The target is a bacterial CBS domain-containing protein, and the binder is a 63-residue minibinder. Every structure and binding outcome described here is computed, not measured.

Target sequence: MRIADILTYKGRTVHTVLPYSDVEAAVHALHGAGVGALLVCDDDGKICGIVSERDIVRALVTRGSQLLRASVADVMTRNVATCGPDDSLTHAMAQMTRGRFRHLPVLDKGELVGLVSIGDLVKHRLREMELQTGVLRDLVIAKS

Starting design: MKLSEIELIDVDDDGLIFYFRYGNNIYSFDADDLWDEFDPDASDEDILRILFERFEEFVKEQQ

Co-folded model of the target and the binder:
């Protein structure tokens, strides 16, 4: 299974926010869209970072009452790794595990075409393993 | 517990909460701390095996 297959299943919509927006705007966007993360893109569409609900909760610890007025750029995760639509789920999971990040923008020839989460990857990998279980049972998977 | 006995219903992608059916019950398992504990060089198959073992342990703790 490839990343493109996940995008076919979950959709290709990516919710974004500008780096100079305040955290309050990001909170409203996360809630309104029902998503766990926003891609931070500048006016030219360049990826600057990812801001997640977890980033915001962590920033609350250090910023307290000033959090909502902080800029997204001040709380976002920088140095965003990306993947391609033809990448395997295994490769993408290895990137996330090694880098300790939970979201991966999907670029196709430099164009943003989706965003996948570690939850998406685990879900689809477990489905792949479930479908293969009938074959593996004949070969012994594990003792009970 | 075997992998074929669980049905993964959904995953909360930011909190890493797994919703699965086993028997007549639906469980919610929070893997957030577990995800941060994986060896960065672990294979996806090792990660999934460990998650399954923790599902099993979690279900036993509910009995």
């Amino acid at each position: 299974m490839r990343i493109a297959d996940i995008l076919t299943y979950k959709g290709r919509t990516v919710h974004t926010v500008l780096p100079y927006s305040d955290v309050e705007a990001a909170v409203h966007a996360l809630h309104g869209a029902g998503v766990g993360a926003l891609l931070v893109c500048d006016d030219d569409g360049k990826i600057c970072g990812i801001v997640s609900e977890r980033d915001i909760v962590r920033a609350l610890v250090t910023r307290g009452s000033q959090l909502l007025r902080a800029s997204v750029a001040d709380v976002m995760t920088r140095n965003v790794a990306t993947c391609g639509p033809d990448d395997s789920l295994t490769h993408a999971m290895a990137q996330m595990t090694r880098g300790r990040f939970r979201h991966l923008p999907v670029l196709d020839k430099g164009e943003l075409v989706g965003l996948v989460s570690i939850g998406d990857l685990v879900k689809h990998r477990l489905r792949e393993m479930e479908l293969q279980t009938g074959v593996l049972r004949d070969l012994v998977i594990a003792k009970s | 517990m075997k992998l074929s006995e669980i049905e993964l219903i959904d995953v909360d992608d930011d909190g890493l909460i797994f919703y699965f059916r086993y028997g007549n019950n639906i469980y919610s398992f929070d893997a957030d701390d577990l995800w941060d504990e994986f060896d960065p060089d672990a294979s996806d198959e090792d990660i999934l095996r460990i998650l399954f073992e923790r599902f099993e342990e979690f279900v036993k703790e509910q009995q």

The starting binder lays L8, V11, L16, F18 and W35 against the target helix that carries I118, G119, V122 and K123. The binder's D14, D32 and D36 gather near the target's R54 and R102, while D44, I47 and L48 in its second helix cover the target's M93, T97, R125, L126 and M129. Mutations always refer to the binder, and each mutant is compared with the parent sequence, the best design so far.

## Mutant 1: D44E+L48Q

D44 hydrogen-bonds to the target's T90 and forms a salt bridge with R125, while L48 rests on the target's R125, L126 and M129. Predicted binding is far weaker, and the pair is dropped. No reliable pose emerges. A polar glutamine may suit this greasy patch poorly, but the two effects cannot be separated.

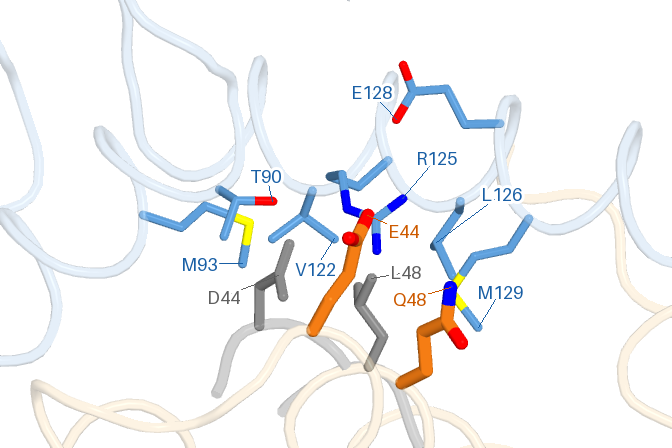
D44E+L48Q overlaid on the parent's pose near the target's T90, R125, L126 and M129, with old side chains gray, new ones orange and target residues blue. Only one of the repeated predictions is pictured each time, with dashes for its possible hydrogen bonds; the text follows the consensus of the predictions, so the two can differ.

## Mutant 2: D32M+P40L

D32 forms salt bridges with the target's R54 and R102, and P40 only grazes the target's T97, R98 and R100. The pair is predicted to impair binding severely and is not kept. The binder finds no convincing placement. Methionine cannot pair with arginines, though replacing proline could also unsettle the loop.

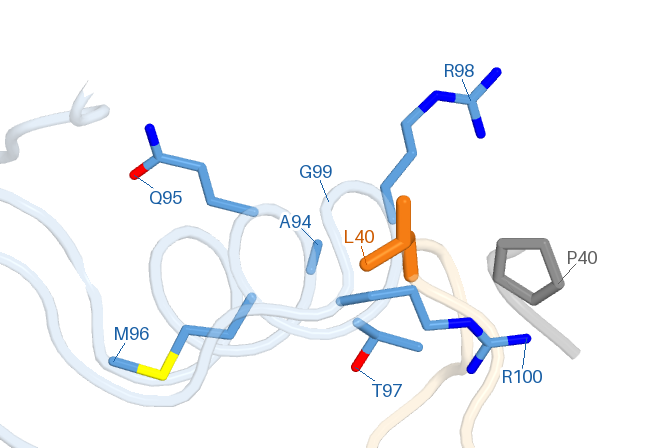
P40L overlaid on the parent's pose, beside the target's T97, R98 and R100.

## Mutant 3: L8F

L8, on the first strand, lies against the target's K123. Predicted binding is essentially unchanged, so the parent sequence stays. The ring also reaches the target's L126, but the binder's D14 loses hold of the target's R54, and gains and losses may cancel.

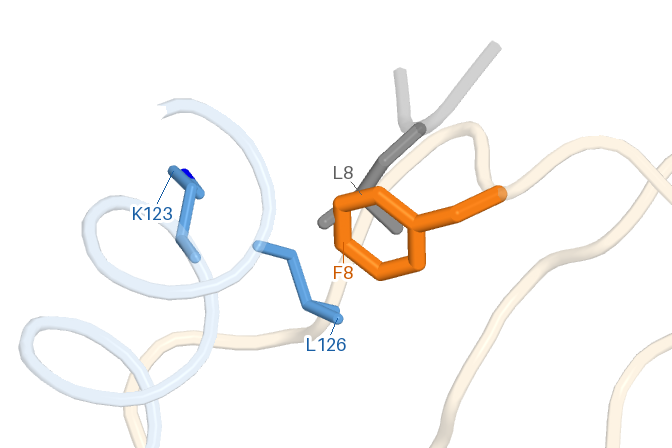
L8F with the target's K123 and L126.

## Mutant 4: F38L

F38, in a loop, hydrogen-bonds through its backbone to the target's R100. The mutant is a better predicted binder and becomes the parent sequence. Leucine keeps that bond, and the binder's D10 and V11 now engage the target's K123. Those contacts also appeared in mutant 3 without benefit, so they do not readily explain the gain.

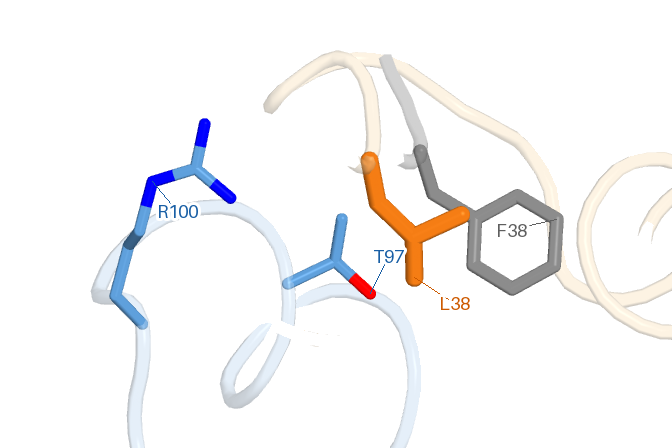
F38L near the target's T97 and R100.

## Mutant 5: D32E

D32 pairs with both R54 and R102 of the target. Lengthening it is expected to hurt, and aspartate stays. Glutamate retains only the salt bridge to R54, which suggests that the right charge also needs the right reach.

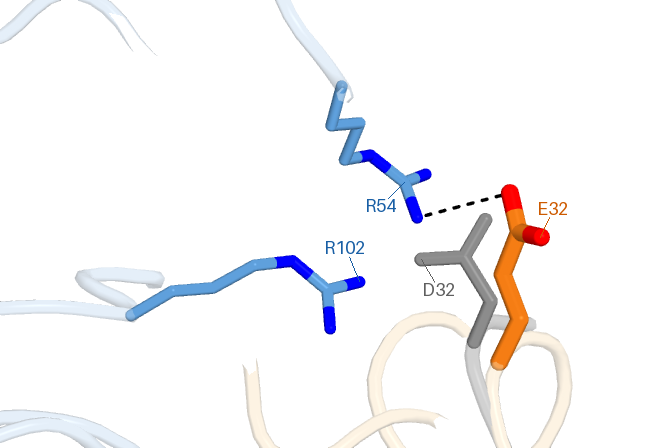
D32E with the target's R54 and R102.

## Mutant 6: D10L

D10 forms a salt bridge with the target's K123. This mutant is predicted to bind worse and is set aside. Leucine makes no lasting contact with the target, so the charge pair is apparently lost with nothing in return.

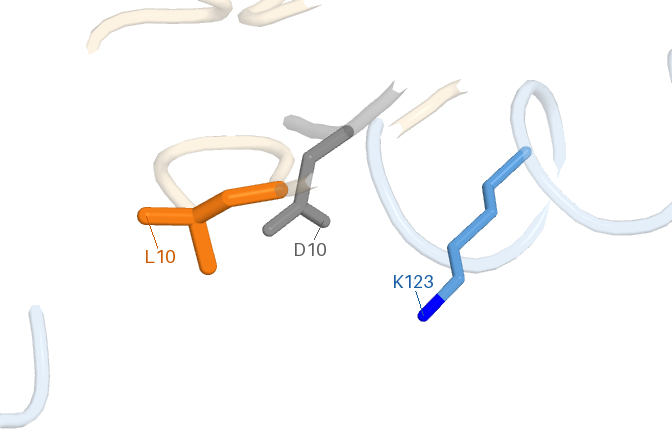
D10L beside the target's K123.

## Mutant 7: D44E

D44 hydrogen-bonds to the target's T90, leans on M93 and pairs with R125. Predicted binding is weaker, leaving the parent sequence in place. Glutamate preserves these interactions, so the local contacts do not explain the decline. Elsewhere, the binder's W35 comes away from the target's R102.

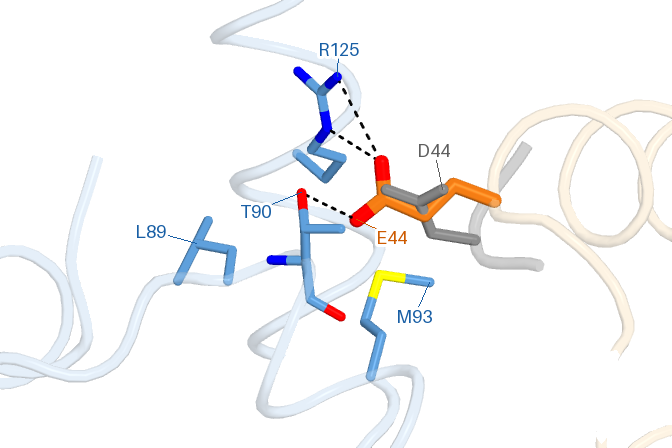
D44E among the target's T90, M93 and R125.

## Mutant 8: L8F+L48Y

L8 now touches the target's K123 and L126, and L48 sits on the target's L126 and M129. Together the mutations are predicted to improve binding, and both are carried forward. The pose shifts, both rings keep their predecessors' partners, and the F8 backbone hydrogen-bonds to the target's E130. The binder's D13 also engages the target's G36 and S117. Broader aromatic faces may cover this helix better. L8F alone was neutral in an earlier parent, but L48Y is not tested separately, so the credit belongs to the pair.

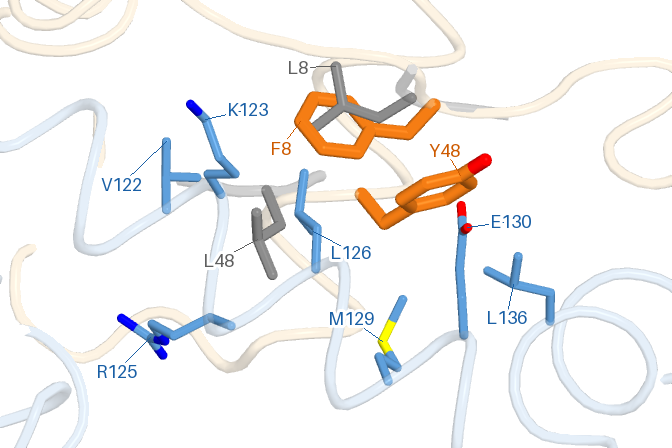
L8F+L48Y along the target's K123, L126, M129 and E130.

## Mutant 9: V11Q

V11 nestles against the target's G119 and K123. Glutamine makes a much poorer predicted binder and is discarded. No dependable pose is found. Glycine lets a partner come close to the helix, and a longer, polar side chain probably does not fit there.

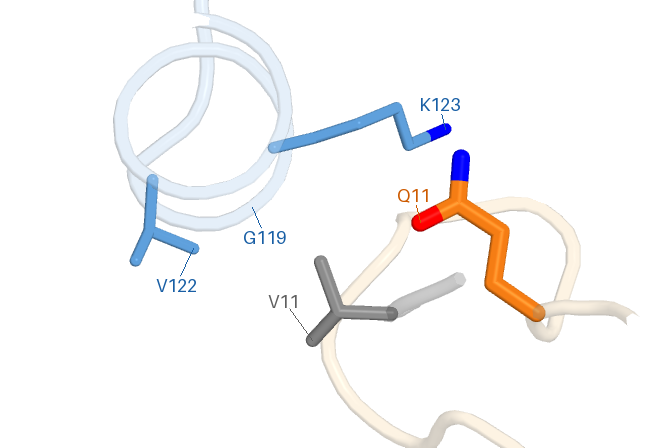
V11Q overlaid on the parent's pose at the target's G119, V122 and K123.

## Mutant 10: D14I

D14 lies near the like-charged E53 of the target, hydrogen-bonds to the backbone of R54, and uses its own backbone to bond with R102. The mutation is expected to hurt badly and is not adopted. The pose moves, leaving isoleucine against the target's V35 without either bond. Those bonds seem to matter more than relief from the charge repulsion.

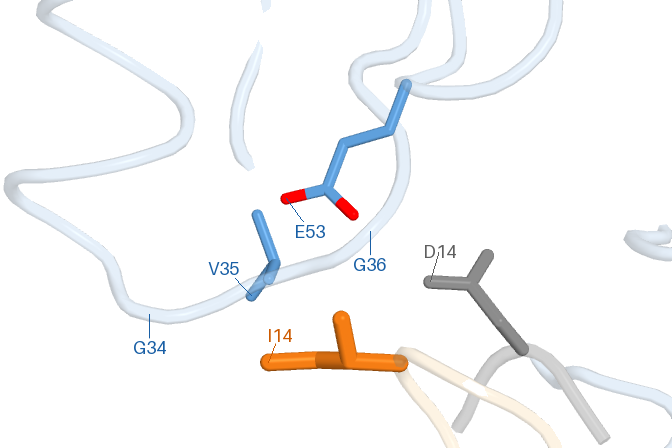
D14I near the target's V35, G36 and E53, with the old binder overlaid on the new pose.

## Mutant 11: D13V+L51F

D13 hydrogen-bonds with the target's G36, S117 and G119, close to the like-charged D120, while L51 just brushes the target's L126. Predicted binding is much weaker, and neither mutation is kept. In a shifted pose, valine lies on the target's G119, D120 and K123 without those bonds, and phenylalanine finds no steady partner. The lost polar network is a plausible cause, though neither mutation is tested alone.

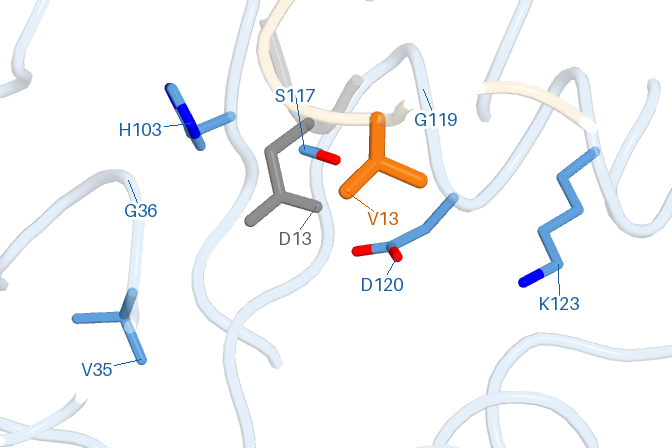
D13V amid the target's G36, H103, S117, G119, D120 and K123.

## Mutant 12: D12L+D32N

D12 skims the target's G119, and D32 holds the target's R54 and R102 through salt bridges. The mutant is predicted to bind far worse, so the parent sequence stands. The binder repositions, leucine adds little contact, and asparagine manages only a hydrogen bond to R102. The missing charge may be responsible.

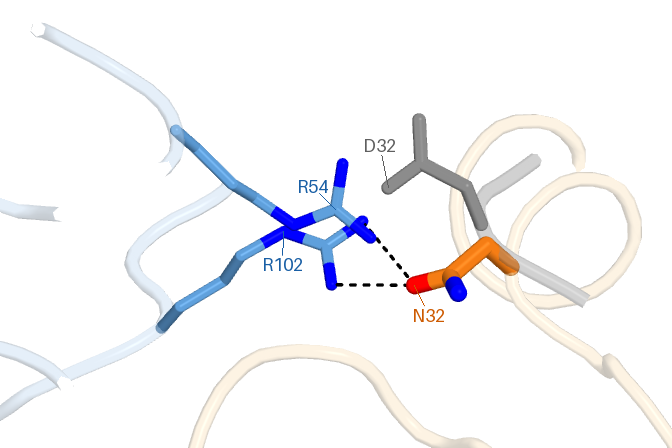
D32N from the double mutant, with the target's R54 and R102.

## Mutant 13: D32N

Here only D32 changes, the residue that pairs with the target's R54 and R102. This is predicted to impair binding heavily and is also dropped. Asparagine hydrogen-bonds to both arginines, but forms no salt bridge. Since its shape is so close to aspartate's, charge is the likely requirement, and its removal could account for mutant 12.

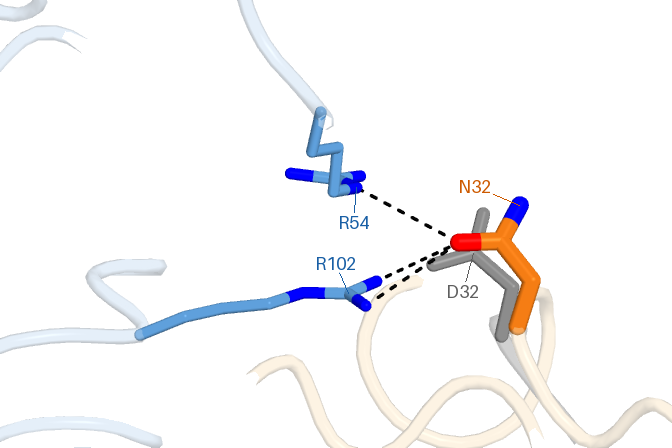
D32N alone, with the target's R54 and R102.

## Mutant 14: L16A

L16, in the loop after the first strand, has only glancing contact with the target's R102. Predicted binding is stronger, and this mutant becomes the parent sequence. Alanine is equally detached, but the binder's D13 trades its hydrogen bond with the target's G36 for new ones with H103 and S117, and V11 reaches the target's V122. Less bulk may let the loop settle more closely.

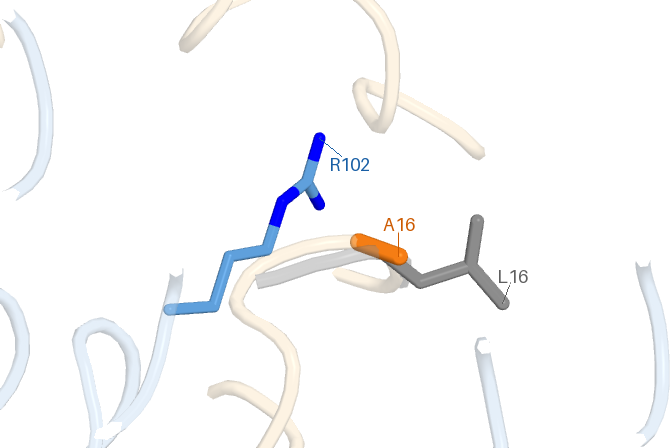
L16A near the target's R102.

## Mutant 15: D32E

In this parent, D32 pairs with the target's R54 and R102 and also bonds to R102 through its backbone. The mutant is a poorer predicted binder and is not retained. Both salt bridges survive this time, but the backbone bond goes, as does the bond from the binder's D14 to the target's R54. Both glutamate results suggest that the extra length disturbs a close fit.

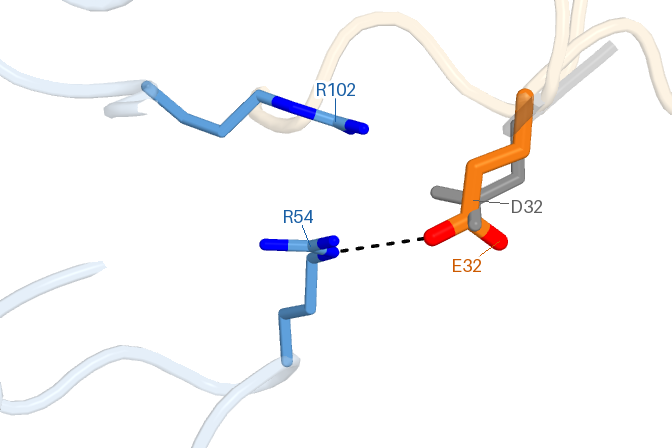
D32E in the L16A parent, with the target's R54 and R102.

## Mutant 16: D44T

D44 now lies against the target's R125 and M129, forming a salt bridge with the arginine. Threonine is expected to hurt, so aspartate remains. The new side chain loses the bridge and scarcely reaches the target's T90 and M93. Since glutamate also did worse, both length and charge probably matter.

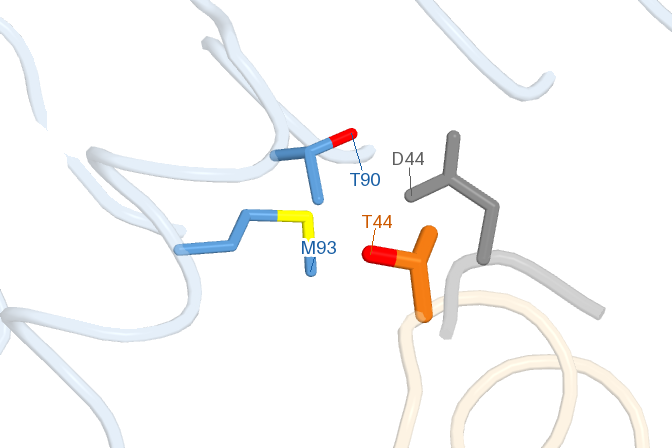
D44T near the target's T90 and M93, with the old binder overlaid on the new pose.

## The resulting design

The best design is mutant 14, which carries L8F+L16A+F38L+L48Y. It is predicted to bind far better than the starting design, with a well-defined modelled interface.

Final sequence: MKLSEIEFIDVDDDGAIFYFRYGNNIYSFDADDLWDELDPDASDEDIYRILFERFEEFVKEQQ

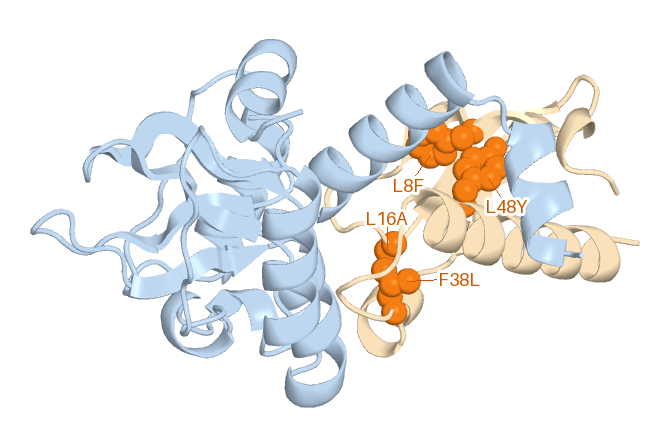
The final complex, with the target pale blue, the binder pale orange and the mutated side chains as orange spheres.

The predictions favor nonpolar cover along the target helix running from I118 to E130. The binder supplies a compact V11 over the target's G119, W35 and F18 against V122, and the aromatic pair F8 and Y48 around L126 and M129. Smaller side chains are preferred at binder positions 16 and 38, where the originals did little packing.

Around this core, the predictions favor aspartates. The clearest case is the binder's D32, which needs both its charge and its short reach for the target's R54 and R102. The binder's D10 and D44 pair with the target's K123 and R125, while D14, and probably D13, anchor their loop through hydrogen bonds despite nearby acidic target residues. The predictions argue against neutralizing these aspartates, lengthening those at 32 and 44, or placing a long polar side chain at position 11.